Scientist: The target is a bacterial hydrogenase maturation protease: MARVVVVGVGNPLMGDDGVGQAVLQRLKGRLPEWVELVDAGCDSLDALLDAKDADLVVLVDAIDAQKPAGTLYRFSAETIRNSAIPSNRISLHQLSLKECLALAELSGFDPEKLVVVGVQPAVVEPRMRLSDTVAEKLPDLIDLVEQEIRRICDDKNREKAERGGA

The starting minibinder is: SSLFSGELLELIELLFEYFLFKFRRKYGNSGNPEMFRRFVEQFLNPNNPLQRAIIDIMVELFKEKMAEERAQ

The predicted pose of the binder on its target:
């Protein structure tokens, strides 16, 4: 059985920075029981370290990659490492996504197992709900997460069939 | 390239600050290096040679940090 971990990242008290948790709430009870949903809050590194033996980690976050609000992203770890995505620290103790990945790799996390699914935020300020722009994108963002889960399941089935001589 | 050693040390120092913060939240201002090592070993595998070297470096940084704070 594949181990898949979906990690919601961010601060739900800061407007669109709560989108990761909003996705987790929409997925709750809808996915197979072997798919884990993890609310990492603002500590993405802890979530990656707990998931070192996972076959796939899908990290869901609000990402400022300097595109129009509501733009959807799907990034590999390689893209994250090579990108100029700005540091998004709320406090001294938060890590940027790039820093988090680099430290996770040093700590034994396999970067090929990470996919980051995100949305460009419209509003990041003290507010306990998503902007209309990001809220309208939630179904599409959820579809991206489910697509990654289906992809890893299809890959595992193909690998099994190839070993079986089918 | 030989530049990886400088960048690697910067990353290890950042990882140290991350674990020091978590350690202090859990155990307060304990200055016990062996408590810190055991804490970090919950996250890194000491049987992996690279991770063991990283653990050892972070424990030395911990000792240096505690010595600096006592000298204040």
């Amino acid at each position: 059985m594949a181990r898949v971990v979906v990690v919601g990242v961010g601060n739900p008290l800061m407007g669109d920075d709560g989108v990761g948790q909003a996705v987790l709430q929409r997925l709750k009870g809808r996915l197979p029981e072997w798919v884990e949903l993890v609310d990492a809050g603002c500590d993405s590194l802890d979530a990656l370290l707990d998931a070192k033996d996972a076959d796939l980690v899908v990290l869901v976050d609000a990402i400022d990659a300097q595109k129009p609000a509501g733009t959807l992203y799907r990034f590999s770890a390689e893209t994250i490492r090579n990108s100029a995505i700005p540091s998004n620290r709320i406090s001294l103790h938060q890590l940027s996504l790039k820093e988090c990945l680099a430290l996770a790799e040093l700590s034994g996390f396999d970067p090929e197992k990470l996919v980051v699914v995100g949305v460009q935020p419209a509003v990041v300020e003290p507010r306990m709900r998503l902007s209309d722009t990001v809220a309208e994108k939630l179904p599409d963002l959820i579809d991206l997460v489910e697509q990654e889960i289906r992809r890893i399941c299809d890959d595992k089935n193909r690998e099994k069939a190839e070993r079986g001589g089918a | 390239s030989s530049l990886f050693s400088g960048e690697l040390l910067e990353l290890i120092e950042l990882l140290f600050e991350y674990f020091l913060f978590k350690f202090r939240r859990k155990y307060g201002n304990s200055g016990n290096p062996e408590m810190f090592r055991r804490f970090v070993e919950q996250f890194l595998n000491p049987n992996n040679p690279l991770q063991r070297a990283i653990i050892d470096i972070m424990v030395e940084l911990f000792k240096e940090k505690m010595a600096e704070e006592r000298a204040q």

Colleague: All structures and effects here come from comparing computer predictions, and none is measured.

Scientist: What do N45R, L50K, Q51E and I54L do together?

Colleague: The modelled interface improves, making this mutant the running best. In the binder's third helix, Q51 lay against target S107, whereas E51 forms a salt bridge with target K52. Binder R45, in a loop, gains a hydrogen bond to the backbone of target L49. Binder L54 keeps the contact with target L106, and position 50 stays unengaged. Nearby packing shifts too, so the new polar links may help, but no single edit can take the credit.

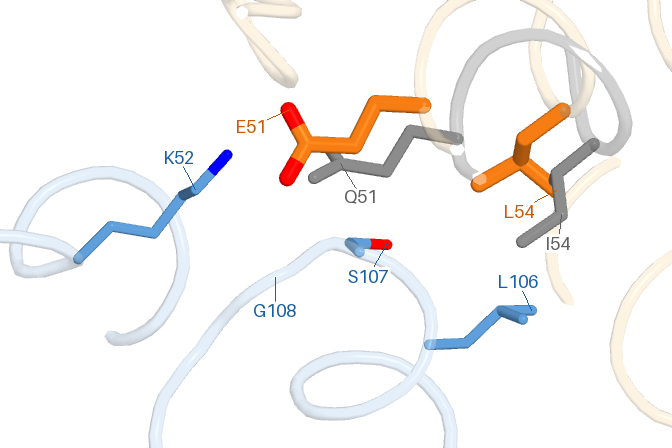
Q51E and I54L near target K52, L106 and S107, with old side chains gray, new ones orange and target residues blue. Throughout, dashed lines are the polar contacts of just the one model drawn; the text follows the consensus of the predictions, so the two can differ.

Scientist: What about I12A, in the first helix?

Colleague: The modelled interface deteriorates sharply, and the binder has no reliable placement. Binder I12 only grazes target L106, so its contacts don't explain a loss this large. The edit is dropped.

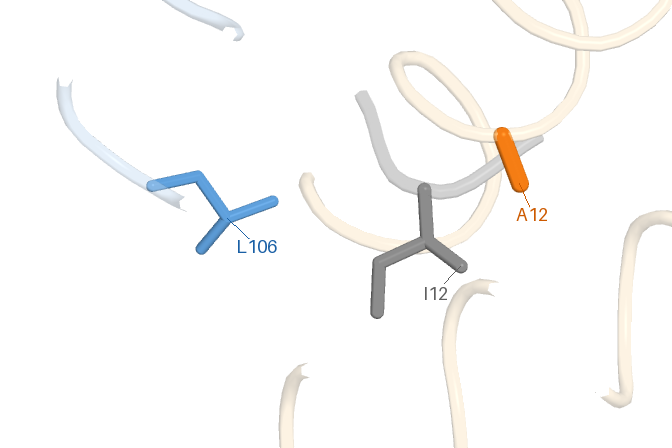
I12A beside target L106.

Scientist: And Y18H with R45Q?

Colleague: That pair brings a large deterioration. Binder Y18, in the first helix, lies against target D43, L45 and L95, hydrogen bonding to D43 and the backbone of D46. The smaller histidine retains only packing on target L45 and a hydrogen bond to D46. Binder Q45 also gives up the arginine's backbone link and just brushes target K52. Either loss could matter.

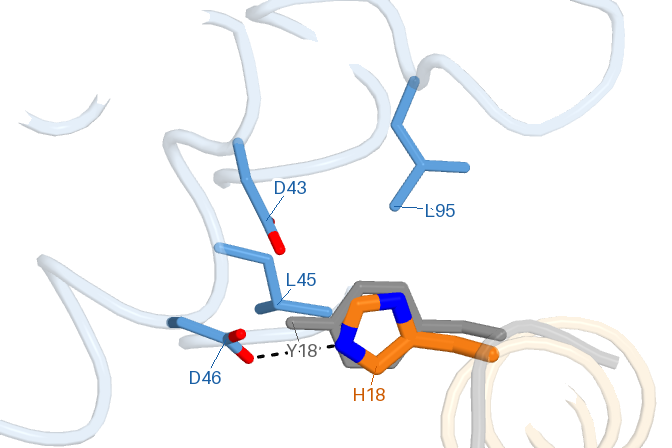
Y18H among target D43, L45, D46 and L95.

Scientist: How does F21I with L54A fare?

Colleague: The modelled interface deteriorates greatly, with no dependable bound arrangement to inspect. In the running best, binder F21 rests on target H93 and binder L54 on target L106. Alanine may be too short to reach that leucine, but the two edits can't be separated.

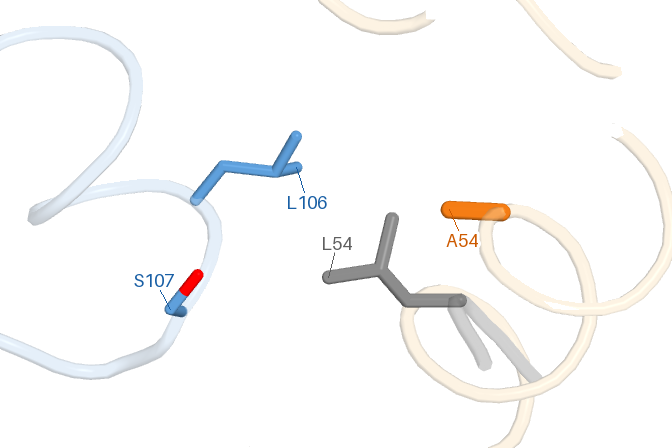
L54A near target L106 and S107.

Scientist: What happens with K22E and L54I?

Colleague: There is a steep deterioration, and the binder's position becomes uncertain. Binder K22, in the first helix, forms a salt bridge with target D43, and glutamate would put like charges together. That seems the likelier cause, since isoleucine at binder position 54 already packed against target L106 in the starting design.

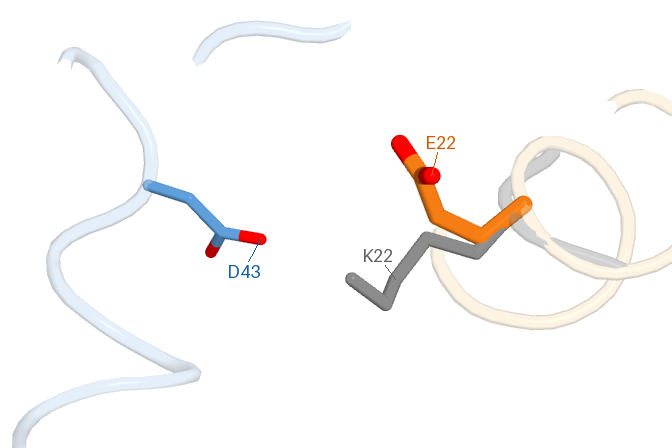
K22E near target D43, with the mutant overlaid on the earlier design's pose.

Scientist: And F21L together with E51N?

Colleague: The modelled interface deteriorates markedly, again without a trustworthy placement. The binder loses the ring that meets target H93 and the charge that pairs with target K52. Asparagine is both shorter than glutamate and neutral, so it cannot supply that salt bridge, though its share of the damage is unknown.

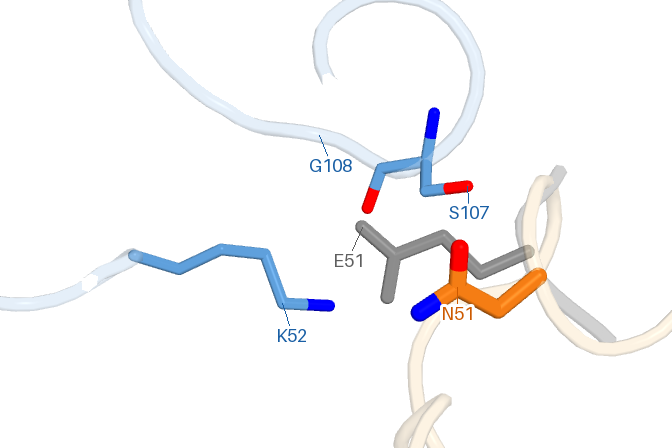
E51N near target K52, S107 and G108.

Scientist: What does L8D do alone?

Colleague: It improves the modelled interface and joins the running best. Binder L8, early in the first helix, hardly reached target L106. Now D8 lies against it, as does binder F4 in the preceding loop. Aspartate is no natural partner for leucine, so I would infer that the gain comes from this end of the binder settling differently.

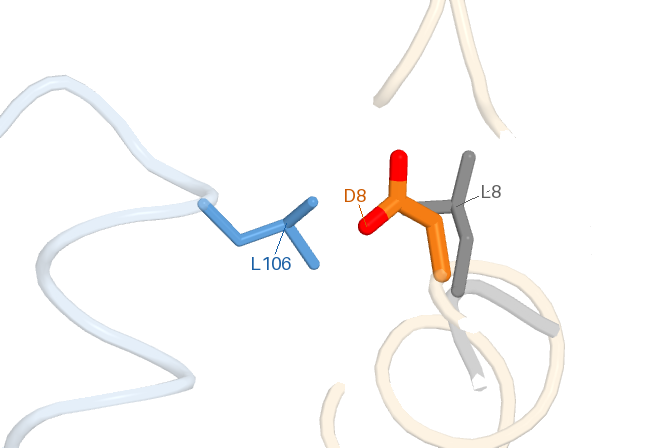
L8D beside target L106.

Scientist: What about S1N and F43K?

Colleague: The modelled interface improves, and both edits are carried forward. In the binder's second helix, F43 lay against the acidic target D46. K43 forms salt bridges with target D46 and D50 and packs on target L49, which suits lysine's charged tip and long nonpolar stem. Binder K22 also gains a bridge to target D46. Binder position 1 makes no lasting contact either way, so F43K is the probable cause, although it isn't isolated.

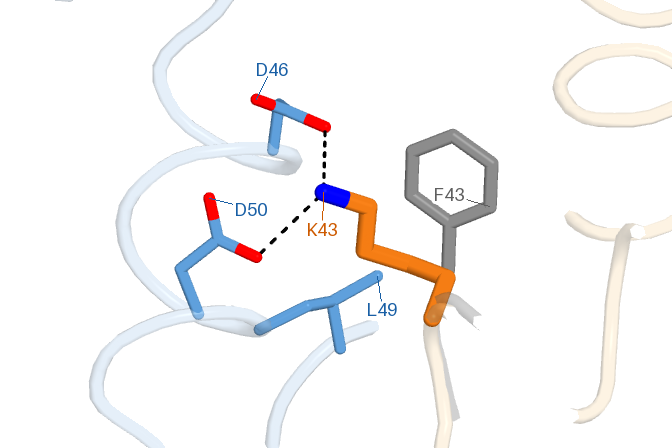
F43K among target D46, L49 and D50.

Scientist: And F4I with Y18D?

Colleague: Here the modelled interface deteriorates. Binder I4 lets go of target L106. Binder D18 loses the tyrosine's hydrogen bonds and only skims target L45 and L95, while binder K22 loses its bridge to target D46. A short acid seems a poor match for a patch of leucines and aspartates, but both edits remove contacts.

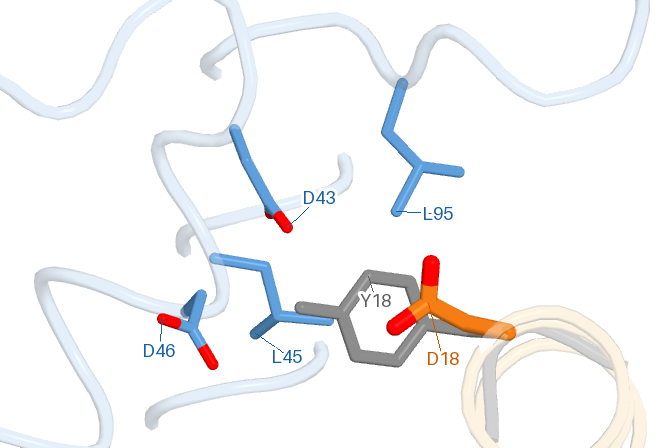
Y18D among target D43, L45, D46 and L95.

Scientist: How about L14Q, L15I, Y18K and K22Y, all in the first helix?

Colleague: The deterioration is severe, and no convincing complex emerges. In the running best, binder L14 packs on target L95, E99 and L103, and binder L15 on L103. This mutant alters both leucines while removing the binder's Y18 ring and K22 charge from beside target D43. Too much of the binding face changes to blame one edit.

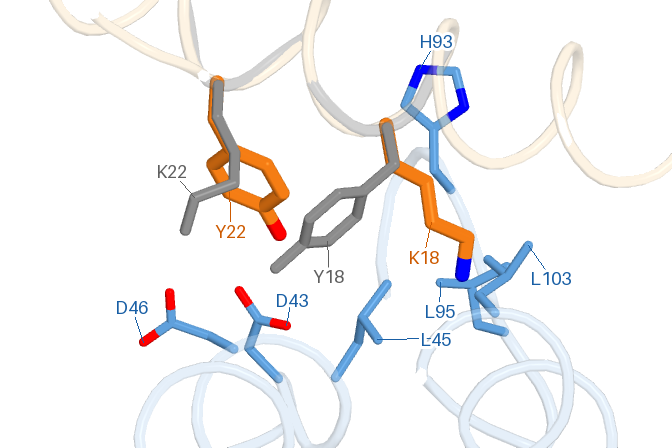
Y18K and K22Y near target D43, L45, D46 and H93, with the mutant overlaid on the earlier design's pose.

Scientist: What comes of F21A with L44I?

Colleague: The modelled interface holds about level, so the running best stands. Binder A21 no longer reaches target H93. Binder I44, in the second helix, keeps the backbone hydrogen bond to target K52 and packs on target S107 instead of L49. The ring at binder position 21 appears dispensable here, which cautions against blaming its loss for the earlier setbacks.

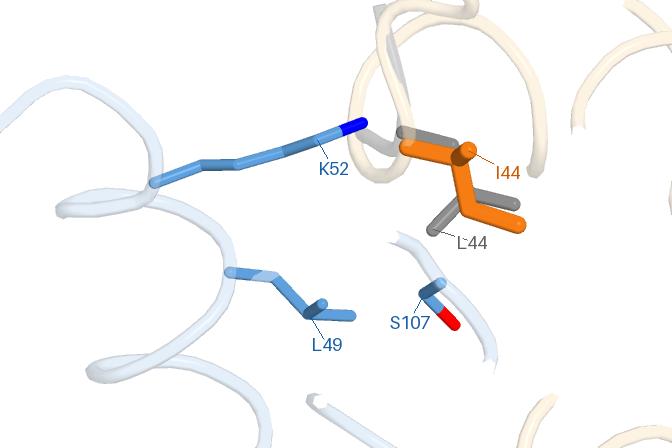
L44I near target L49, K52 and S107.

Scientist: And F4S, D8S, L15N and E51Q?

Colleague: The modelled interface deteriorates heavily, leaving the binding arrangement unresolved. Binder F4 and D8 had covered target L106, binder L15 had met target L103, and binder E51 had paired with target K52. Putting small polar groups in place of phenylalanine and leucine plausibly weakens the nonpolar packing, and the salt bridge's charge disappears as well.

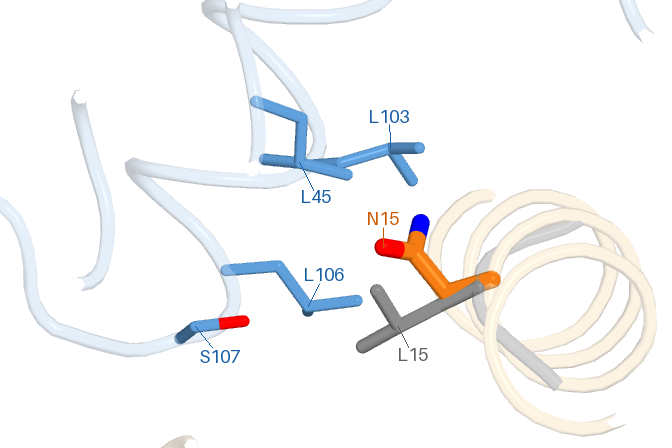
L15N near target L45, L103 and L106, with the mutant overlaid on the earlier design's pose.

Scientist: What does I12A do on the current running best, paired with N47S?

Colleague: The modelled interface is essentially unchanged, and neither edit is kept. Binder A12 grazes target L106 as isoleucine did, and binder loop position 47 has no persistent contact before or after. The earlier collapse with I12A doesn't recur. Perhaps the edits adopted since then make the design more tolerant, but the contacts don't settle that.

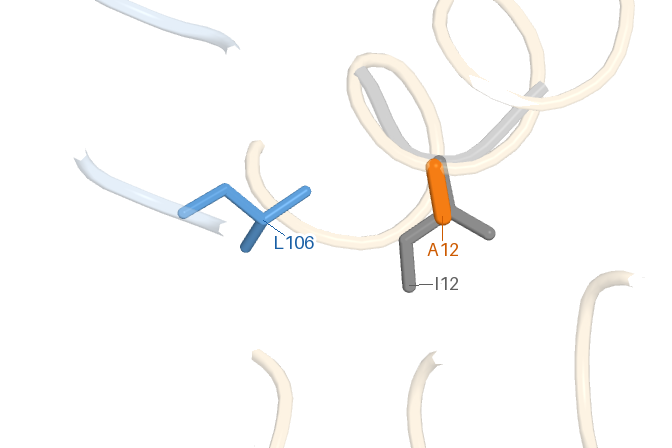
I12A beside target L106.

Scientist: What about Y18W alone?

Colleague: It leaves the modelled interface about where it was. Binder W18 still hydrogen bonds to target D43 and packs on D43, L45 and L95. It adds packing on target D46 and L49 but loses the hydrogen bond to the D46 backbone. A large ring with a hydrogen bond donor seems to suit this site in either form, and tyrosine stays.

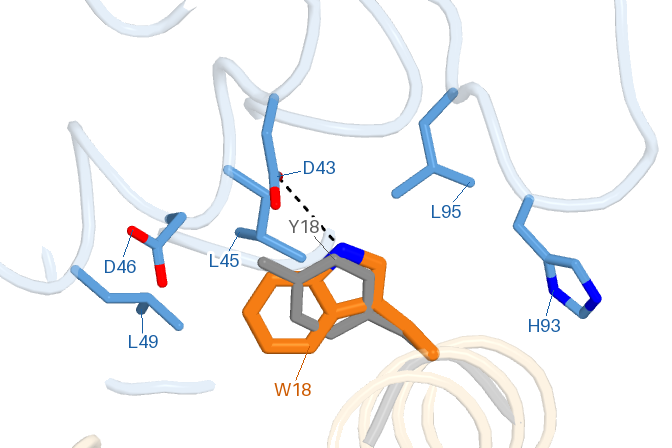
Y18W among target D43, L45, D46, L49 and L95.

Scientist: And I12A with S30G, N32T and M58L?

Colleague: There is no appreciable change, so the running best remains. Binder position 12 still only brushes target L106. The binder's loop positions 30 and 32 and third-helix position 58 make no sustained contact in either version. Binder R45 picks up hydrogen bonds with target D50 and K52, without an overall benefit.

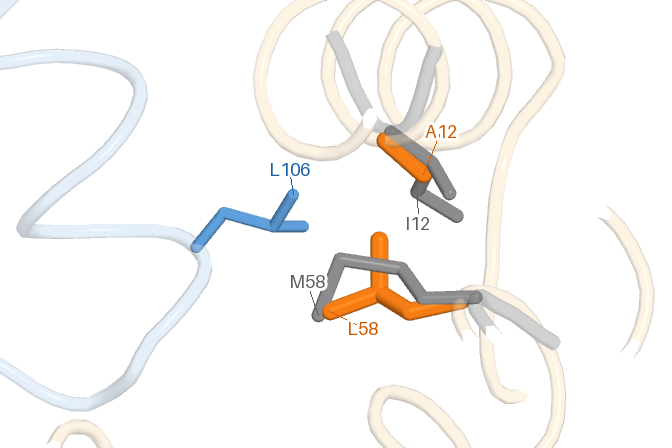
I12A and M58L, with target L106.

Scientist: How do L11Y, L44T, E51Q and L54M fare?

Colleague: Together they make the modelled interface deteriorate. Binder Y11, in the first helix, adds target E99 to the leucine's contacts with A102 and L103, but binder F4 and D8 both leave target L106. Binder Q51 loses the salt bridge to target K52. Binder T44 keeps its backbone bond while shifting from target L49 to S107, and M54 still meets target L106. The lost bridge and reduced cover on L106 are reasonable suspects.

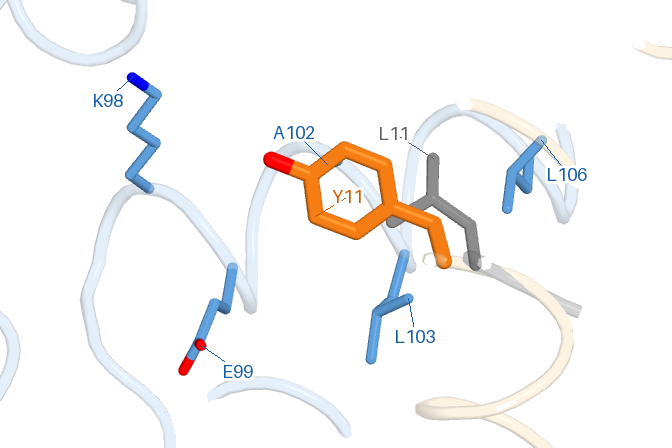
L11Y near target E99, A102, L103 and L106.

Scientist: What does L11W do by itself?

Colleague: The modelled interface stays much the same, and the edit isn't adopted. Binder W11 keeps target A102 and L103 and reaches E99, while binder D8 loses touch with target L106. There appears to be room for a large ring, with no net reward.

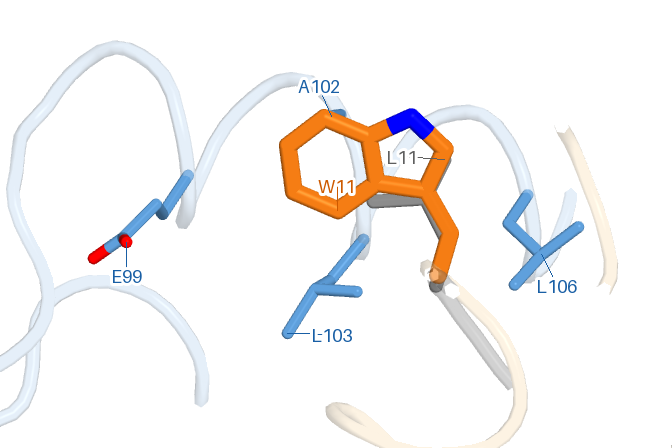
L11W near target E99, A102, L103 and L106.

Scientist: Which design is best overall?

Colleague: The one carrying S1N, L8D, F43K, N45R, L50K, Q51E and I54L. Its modelled interface is confidently predicted and greatly improved over the start, though real binding is unknown.

Its sequence is: NSLFSGEDLELIELLFEYFLFKFRRKYGNSGNPEMFRRFVEQKLRPNNPKERALIDIMVELFKEKMAEERAQ

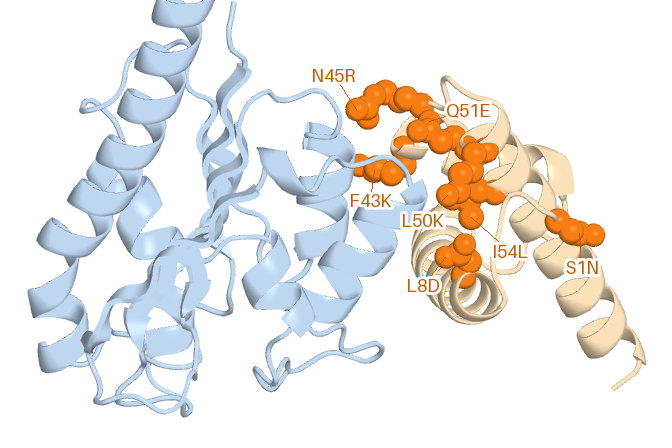
The final complex, with the target pale blue, the binder pale orange and side chains that differ from the start as orange spheres.

Scientist: So what does this target want from a binder?

Colleague: The predictions favor nonpolar packing flanked by complementary charges. Binder L11, L14, L15 and L54 cover the patch formed by target L95, A102, L103 and L106, joined by F4, and aspartate does better than leucine at binder position 8. Binder position 18 suits tyrosine or tryptophan, which can pack on target L45 and L95 while hydrogen bonding to D43.

Lysines at binder positions 22 and 43 match the acidic target D43, D46 and D50, while glutamate at binder position 51 matches target K52. Binder L44 and R45 add hydrogen bonds involving the backbone. Extra bulk at binder position 11 or 18 brings no predicted gain.

The predictions argue against an acid at binder position 18 or 22, a smaller ring at 18, a neutral residue at 51, polar replacements at 14 or 15, and alanine at 54. Each of those changes comes with other edits, so these warnings remain inferences.